# A nanobody against the YcgL domain protein Sde_1339

The target was Sde_1339, a YcgL domain-containing protein from Gammaproteobacteria, and the sequence used may represent just one domain.

Target sequence: MIVDIYRSAKKEGMYLYVPRNKALDELPEPLMKQFGRADHSMVLVLTPEKKLARASVEKVIESIENQGFYLQMPPPPESYMNEIPNDKMPR

Starting nanobody: QVQLQESGGGLVQAGGSLRLSCAASGSIFSIRDMGWYRQAPGKQRELVAHSFSGIDPYYADSVKGRFTISRDNAKNTVYLQMNSLKPEDTAVYYCNAYVYGSSGRWRNYWGQGTQVTVSS

The predicted pose of the binder on its target:
Amino acid sequence: MIVDIYRSAKKEGMYLYVPRNKALDELPEPLMKQFGRADHSMVLVLTPEKKLARASVEKVIESIENQGFYLQMPPPPESYMNEIPNDKMPR
Amino acid sequence: QVQLQESGGGLVQAGGSLRLSCAASGSIFSIRDMGWYRQAPGKQRELVAHSFSGIDPYYADSVKGRFTISRDNAKNTVYLQMNSLKPEDTAVYYCNAYVYGSSGRWRNYWGQGTQVTVSS
Repeated sequence: MIVDIYRSAKKEGMYLYVPRNKALDELPEPLMKQFGRADHSMVLVLTPEKKLARASVEKVIESIENQGFYLQMPPPPESYMNEIPNDKMPR
Repeated sequence: QVQLQESGGGLVQAGGSLRLSCAASGSIFSIRDMGWYRQAPGKQRELVAHSFSGIDPYYADSVKGRFTISRDNAKNTVYLQMNSLKPEDTAVYYCNAYVYGSSGRWRNYWGQGTQVTVSS
């Protein structure tokens, strides 16, 4: 499967994966409103053996087959920050 | 094939509240991607609020903080809680659903619309 990967100019760390031949104007308006301006980042060949940094290839392929895109959300804050809950921070 | 039934529109004074409901029915597919558009007289239909599975709800800037979308997946129903209503919110409100078809294309489905009128 060949995909285009777009980076959101609006939400840092958010990426949109679509099939190579899919125009973005074919995607739902609410999705594109949330995503904002889409800057093309790369073309990728997805195979079952491919490793992705923050997603499984199987999940990406399933999402594209079932809804025509995959939306990668920004990563959570560093896990070290989670060791000091905000309610214990000085006020 | 999807049918959408809106309810909850009406006449309300400025500063008041209304809650819109939209129940979806269809033969084959679970509907996860529902929301609301509105059309005021002489204006184009505009997206107000929309809920997609797996992402945060979208809100138009003009309604942020006043409107809240929610859904009941068991009933295939989406709600729009509209608080602090203003005369400029007067419009026909349309329920909308996006459904991904086997053709590899997204399709839109629309309700008949419900009138919301906000008087001063």

No binder was made or assayed, so all structures and outcomes here are computed. Numbering is sequential along each chain, without an antibody numbering scheme.

The site centered on the target's P28 and the helical stretch containing E29, P30, K33 and Q34, alongside a patch running from N66 to L71. Initially, the binder's L47, H50, F52 and Y98 surrounded target P30, and its Y37 hydrogen-bonded to E29. CDR2 reached the target's K33, Q34 and L71, while CDR3 covered N66 to F69 and reached K22. Each variant was built on the baseline, the best design up to that point, and compared with it.

## The aromatics around target P28 and P30

The first variant combined F to M at position 52, Y to E at 58, Y to T at 100 and G to S at 104, and it underperformed badly in silico. No reliable pose emerged. The three lost rings had covered the target's prolines, K33 and Q34, and N66 to G68, so the likely cost was packing across the whole site.

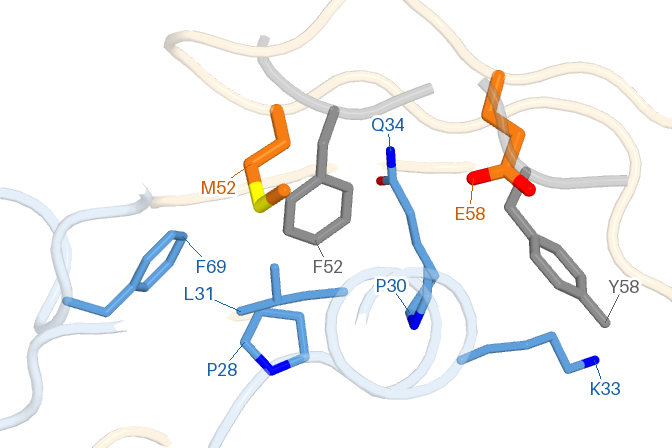
F to M at 52 and Y to E at 58 near target P28, P30, K33 and Q34, with old side chains gray, new ones orange and target residues blue. Dashes in these pictures mark polar contacts in a single prediction; the discussion ignores those that don't recur across predictions.

Next came F to L at position 52, I to G at 55, Y to L at 98 and R to K at 107, which were predicted to impair binding severely. Again the binder could not be placed with confidence. Both rings against target P28 and P30 had been replaced, and glycine had no side chain to offer L71, though no single mutation could be blamed.

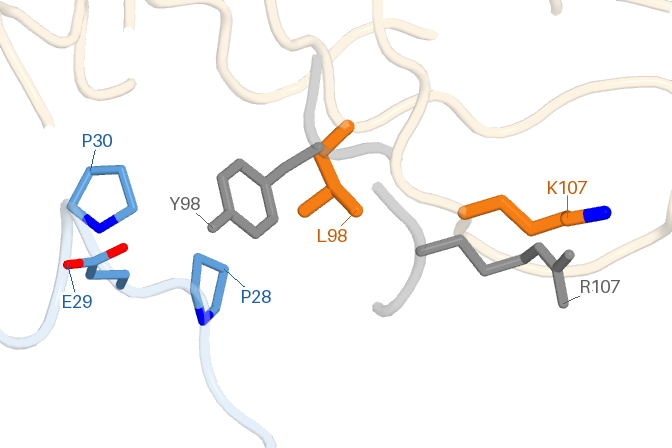
Y to L at 98 and R to K at 107, laid onto the baseline pose beside target P28, E29 and P30.

For F to L at position 52, S to Q at 53 and I to D at 55, the predicted effect was strongly negative. Binder F52 had lain against the target's prolines and I55 against L71, while S53 had no steady partner. Without a dependable model, the cause stayed unresolved.

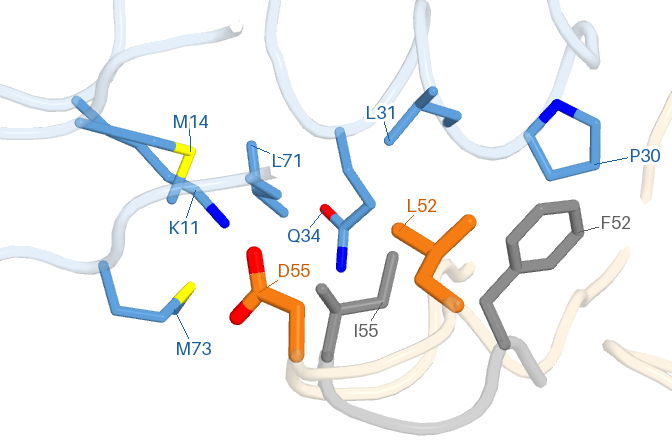
F to L at 52 and I to D at 55, overlaid on the baseline pose with target P30, Q34, L71 and M73.

Pairing I to D at position 55 with Y to L at 98 was predicted to diminish binding. The nanobody docked differently, with D55 against target V43 and L98 against R20 and N21. Apparently this scaffold could not hold its original site after both mutations, and the starting design remained the baseline.

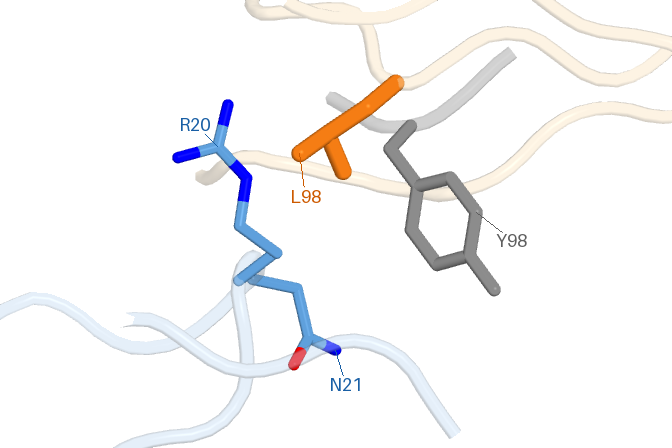
Y to L at 98 near target R20 and N21, with the old binder laid onto the new pose.

## CDR1 and CDR2 along the target helix

A variant with D to Y at position 33, F to L at 52 and D to L at 56 outperformed the baseline in silico. Binder Y33 packed on target P28, where the aspartate had made no lasting contact. L52 kept P30 and traded P28 for Q34, L56 retained the main-chain hydrogen bond to Q34, and binder R32 gained a bond to the backbone of target N66. Aromatic rings pack well on proline, so Y33 may have taken over part of the role of F52. All three mutations were carried forward.

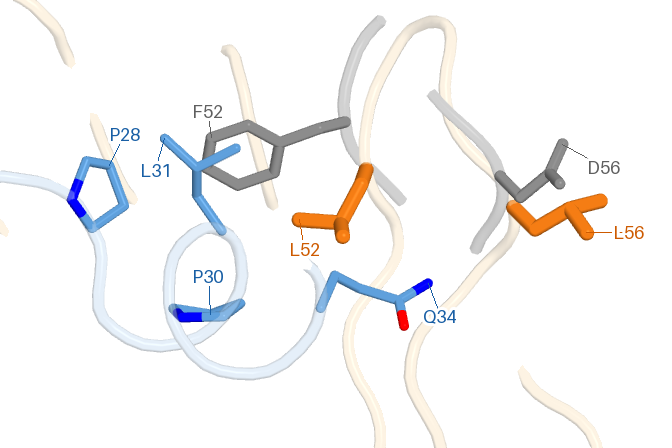
F to L at 52 and D to L at 56 beside target P28, P30, L31 and Q34.

Adding S to Q at position 53 and Y to F at 58 was predicted to improve binding, and this became the baseline. Binder Q53, like the serine, found no steady partner, and F58 packed on target K33 and Q34 as the tyrosine had. The hydroxyl seemed dispensable, but the contacts did not explain the gain.

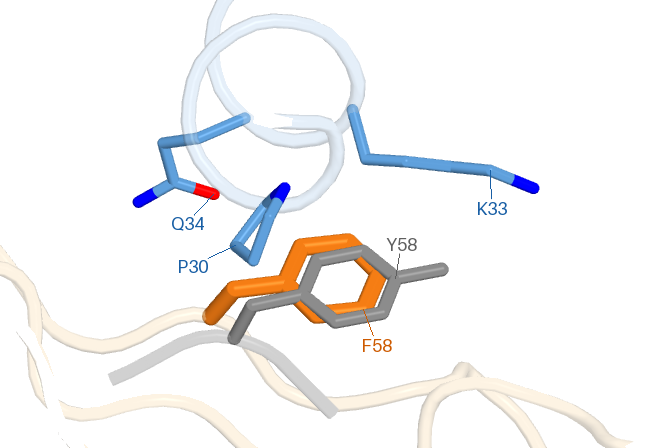
Y to F at 58 with target P30, K33 and Q34.

P to T at position 57 with Y to L at 98 was predicted to destabilize the complex. Binder T57 preserved the main-chain bond to target Q34. L98 kept P30 but lacked the tyrosine's packing on P28 and its hydrogen bond to the E29 backbone. Binder R32 also released target N66, suggesting a looser fit overall.

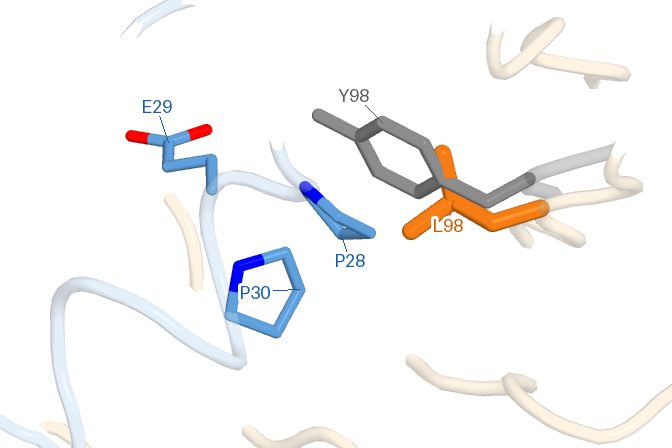
Y to L at 98 against target P28, E29 and P30.

## The Q34 edge and the N66 to F69 patch

With L to Y at position 56, F to H at 58 and W to F at 106, the design underperformed by a wide margin in silico. Binder Y56 added contacts with target K11 and M73, and H58 stayed on K33 and Q34. F106 still packed on target L27, P28 and F69 but lost Q67, including the hydrogen bond to its backbone. Phenylalanine lacks the indole NH, which plausibly contributed to the decline.

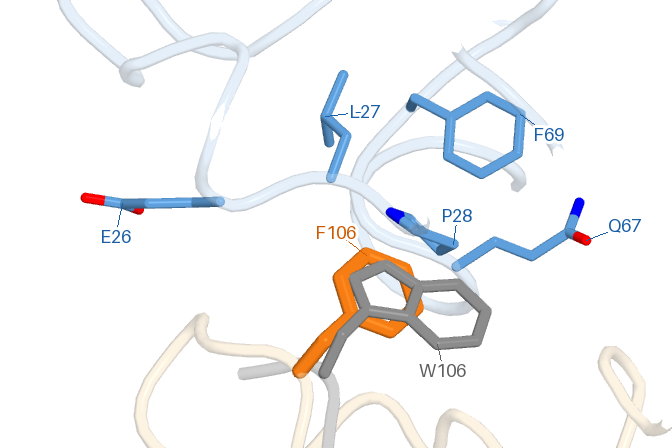
W to F at 106 among target L27, P28, Q67 and F69.

The predicted effect of R to K at position 32 and P to T at 57 was negative. The shorter lysine lost the arginine's bond to the target N66 backbone. Binder T57 only grazed target Q34, and L56 exchanged its main-chain bond to that glutamine for packing. Weaker hydrogen bonding at both edges may account for the result.

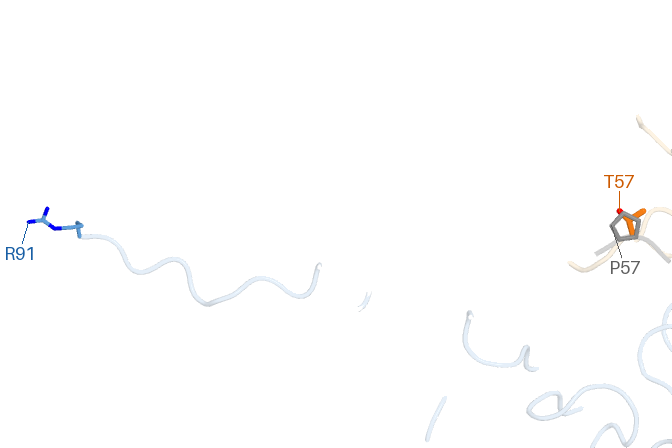
P to T at 57, shown with target R91.

R to K at position 32, G to Q at 54 and R to Y at 107 left predicted binding essentially unchanged, so the baseline stood. Binder K32 merely brushed target N66, and positions 54 and 107 stayed clear of the target. Binder I55 gained packing on target Q34 and M73. Either that compensated, or the arginine's bond mattered little.

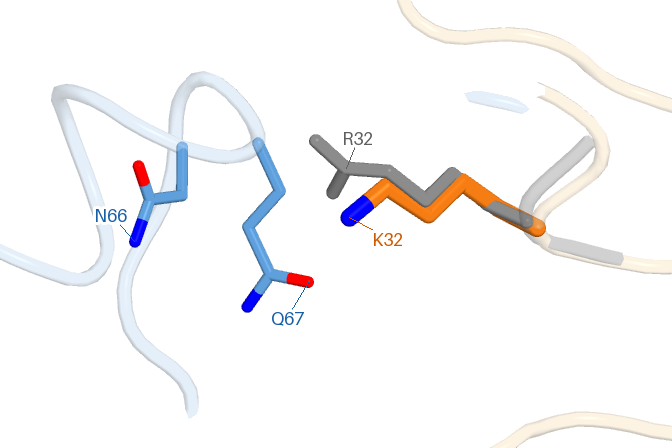
R to K at 32 beside target N66 and Q67.

Combining I to D at position 55, Y to L at 100 and W to R at 106 was predicted to diminish binding sharply, and yielded no credible pose. The binder's Y100 and W106 had together covered target N66 to F69. A leucine and a flexible, charged arginine probably could not replace those broad, flat surfaces.

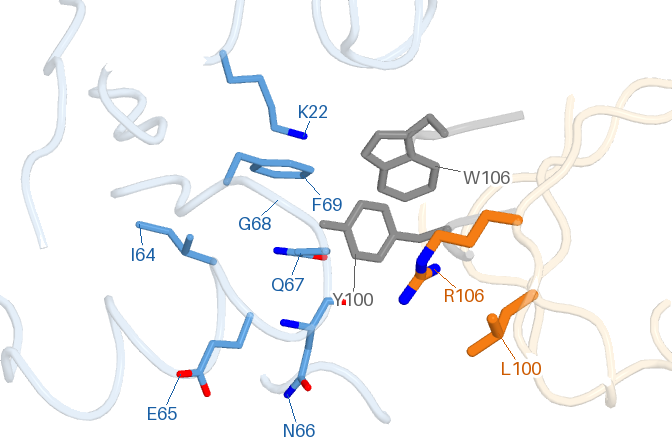
W to R at 106 and Y to L at 100, laid onto the baseline pose near target N66, Q67, G68 and F69.

## CDR2 and its neighbors around P30, K33 and Q34

S to G at position 51, L to Q at 52, G to R at 54 and F to V at 58 were predicted to destabilize the complex greatly. The pose shifted: binder Q52 left target P30 and Q34 for a glancing contact with Q67, and V58 lay on P30 instead of K33 and Q34. The loop also lost its main-chain bonds to Q34 and its packing on L71. A polar residue at 52 and a small one at 58 may have left CDR2 poorly seated.

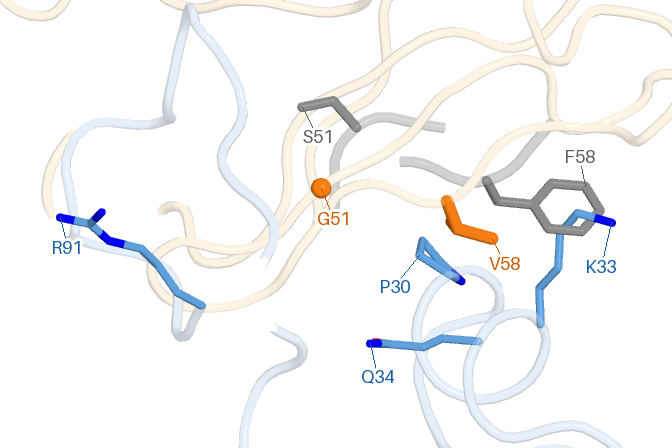
F to V at 58 and S to G at 51 with target P30, K33, Q34 and R91.

Restoring the starting residues through L to F at position 52, L to D at 56 and F to Y at 58 underperformed in silico. Binder F52 packed on target P30 and L31 instead of P30 and Q34. D56 and Y58 kept their predecessors' contacts, but P57 lost its bond to Q34. Since Y33 and Q53 were still present, the reverted positions appeared to matter as a group.

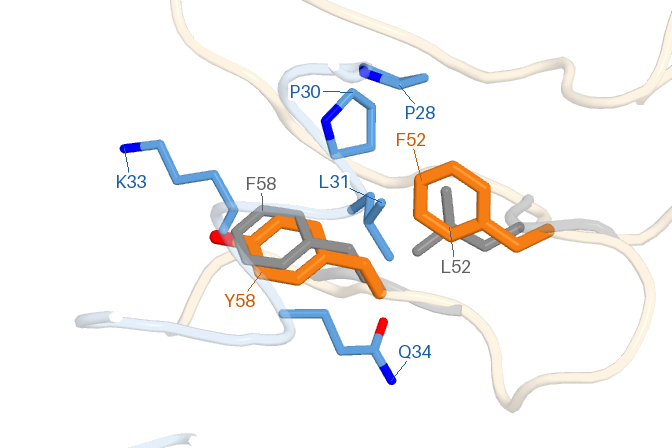
L to F at 52 and F to Y at 58 near target P30, L31, K33 and Q34.

A large loss of binding was predicted for R to Y at position 32, L to G at 56 and F to L at 58. No pose was convincing. The old residues had engaged target N66, Q34 and K33, and a more flexible CDR2 without its ring at 58 was one possible explanation.

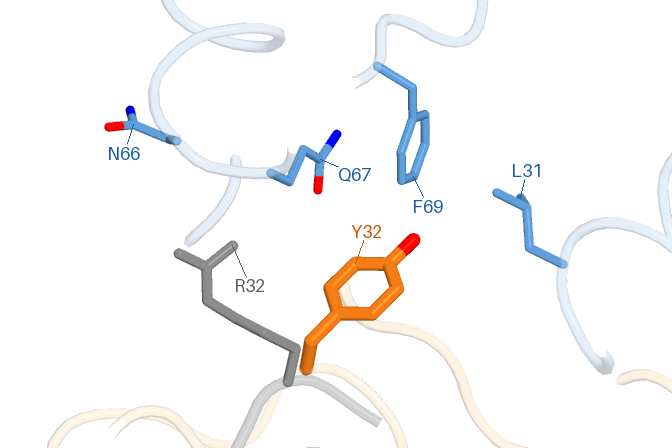
R to Y at 32, overlaid on the baseline pose with target L31, N66, Q67 and F69.

H to L at position 50 with Q to N at 53 was predicted to impair binding drastically, again without a settled pose. Binder H50 had packed on target P30, whereas Q53 had no steady contact. That made the histidine the likelier loss, although it was never mutated alone.

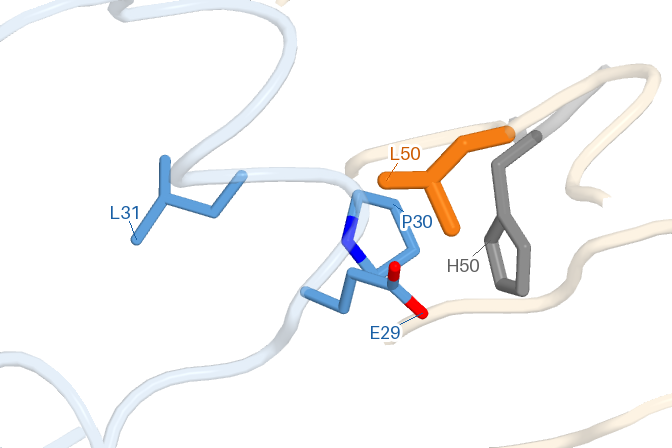
H to L at 50, placed on the baseline pose beside target E29, P30 and L31.

The set of R to Y at position 32, S to R at 51, F to W at 58 and Y to W at 98 had a negative predicted effect. In a shifted pose, binder Y32 lay on target P28, P30, L31 and F69, and W98 covered P28 to P30. However, W58 left the target and binder Y37 lost its bond to E29. The extra bulk seemed to displace the binder rather than tighten the fit.

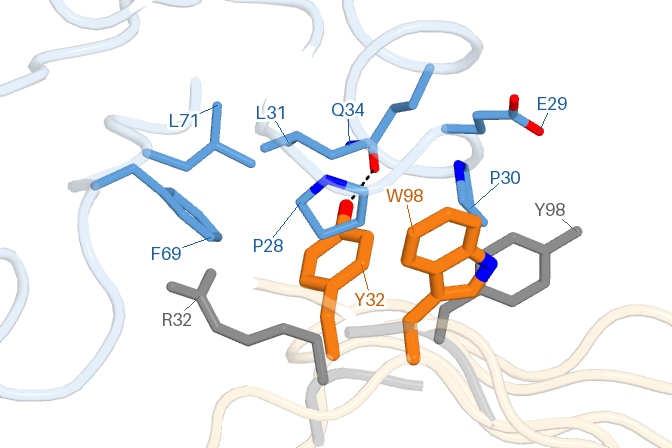
R to Y at 32 and Y to W at 98 near target P28, P30, L31 and F69, with the old binder laid onto the new pose.

## The rim from target N66 to L71

G to D at position 54, L to M at 56 and Y to I at 100 performed about as well as the baseline in silico and were not retained. Binder M56 kept the main-chain bond to target Q34, and D54 made no steady contact. I100 held Q67 but gave up N66 and G68, perhaps offset by new packing of binder I55 on Q34 and M73. A ring at 100 thus appeared not to be essential.

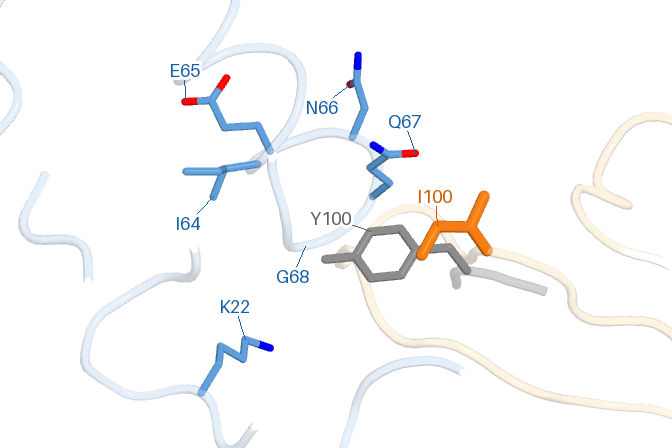
Y to I at 100 facing target N66, Q67 and G68.

P to Q at position 57 and Y to D at 100 were predicted to destabilize the complex severely, leaving no trustworthy pose. Aspartate offered little surface to cover target N66 to G68 and would have brought a negative charge near E65. Losing the proline may also have loosened the loop at target Q34.

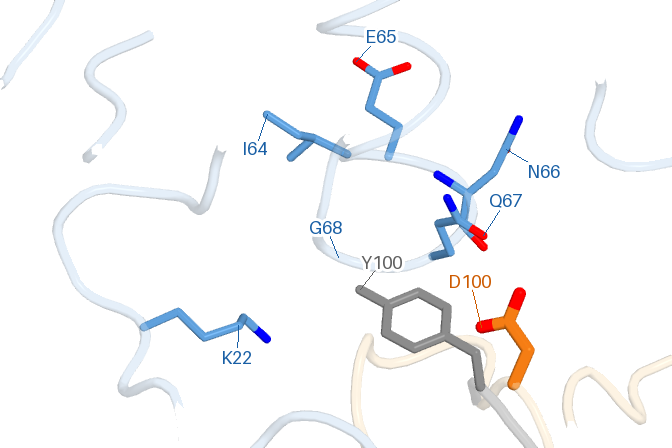
Y to D at 100, laid onto the baseline pose near target E65, N66, Q67 and G68.

R to K at position 32, I to D at 55, P to T at 57 and Y to L at 98 were together predicted to boost binding, and all were kept. Binder K32 hardly reached target N66. D55 left L71, but binder Q53 packed there instead, and Y33 moved from P28 to hydrogen-bond with Q67. T57 held the main-chain bond to Q34, and L98 covered both prolines, without the bond to E29. Each mutation had appeared in variants that underperformed, so the benefit presumably depended on the combination, with Q53 standing in for I55.

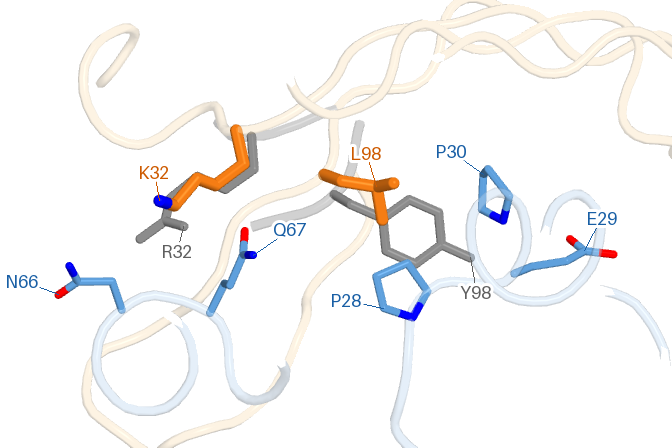
Y to L at 98 and R to K at 32 with target P28, E29, P30, N66 and Q67.

## What the target asks of a binder

That last variant was the best overall. It far outperformed the starting design in silico, with moderate confidence in its modelled interface.

Final nanobody: QVQLQESGGGLVQAGGSLRLSCAASGSIFSIKYMGWYRQAPGKQRELVAHSLQGDLTFYADSVKGRFTISRDNAKNTVYLQMNSLKPEDTAVYYCNALVYGSSGRWRNYWGQGTQVTVSS

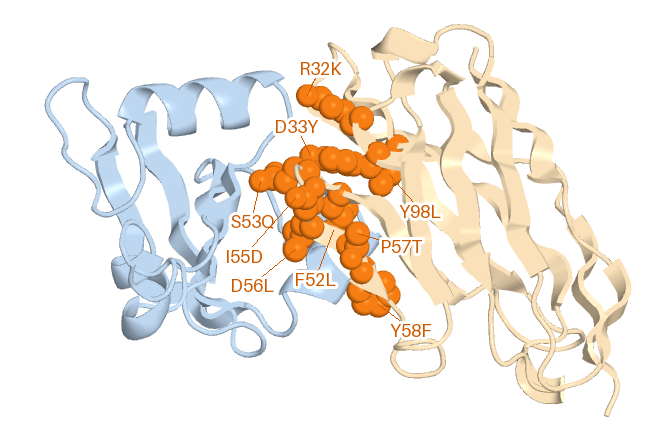
The whole final complex, with the target pale blue, the binder pale orange and side chains that differ from the start as orange spheres.

The predictions favored a largely nonpolar cradle for target P28 and P30, formed by binder L47, H50, L52 and L98, with Y37 bonded to E29. The leucines at 52 and 98 depended on context, being retained only with tyrosine at 33. Along target K33 and Q34, the favored arrangement was phenylalanine at binder position 58, leucine at 56 and a main-chain hydrogen bond from 57.

On the other flank, the predictions favored W106 packing on target P28 and F69 and bonding to the Q67 backbone, with binder Y33 and Q53 also bonding to Q67. Binder position 100 suited tyrosine, though isoleucine was tolerated once, and the main chain of G104 held target K22. Target L71 kept a packing partner in every baseline, either I55 or Q53.

The predictions argued against replacing binder H50 or W106, putting small or polar residues at 58 or 100, and crowding the site with larger aromatics. Because mutations always came in groups, these preferences were inferences about combinations more than rules for single residues.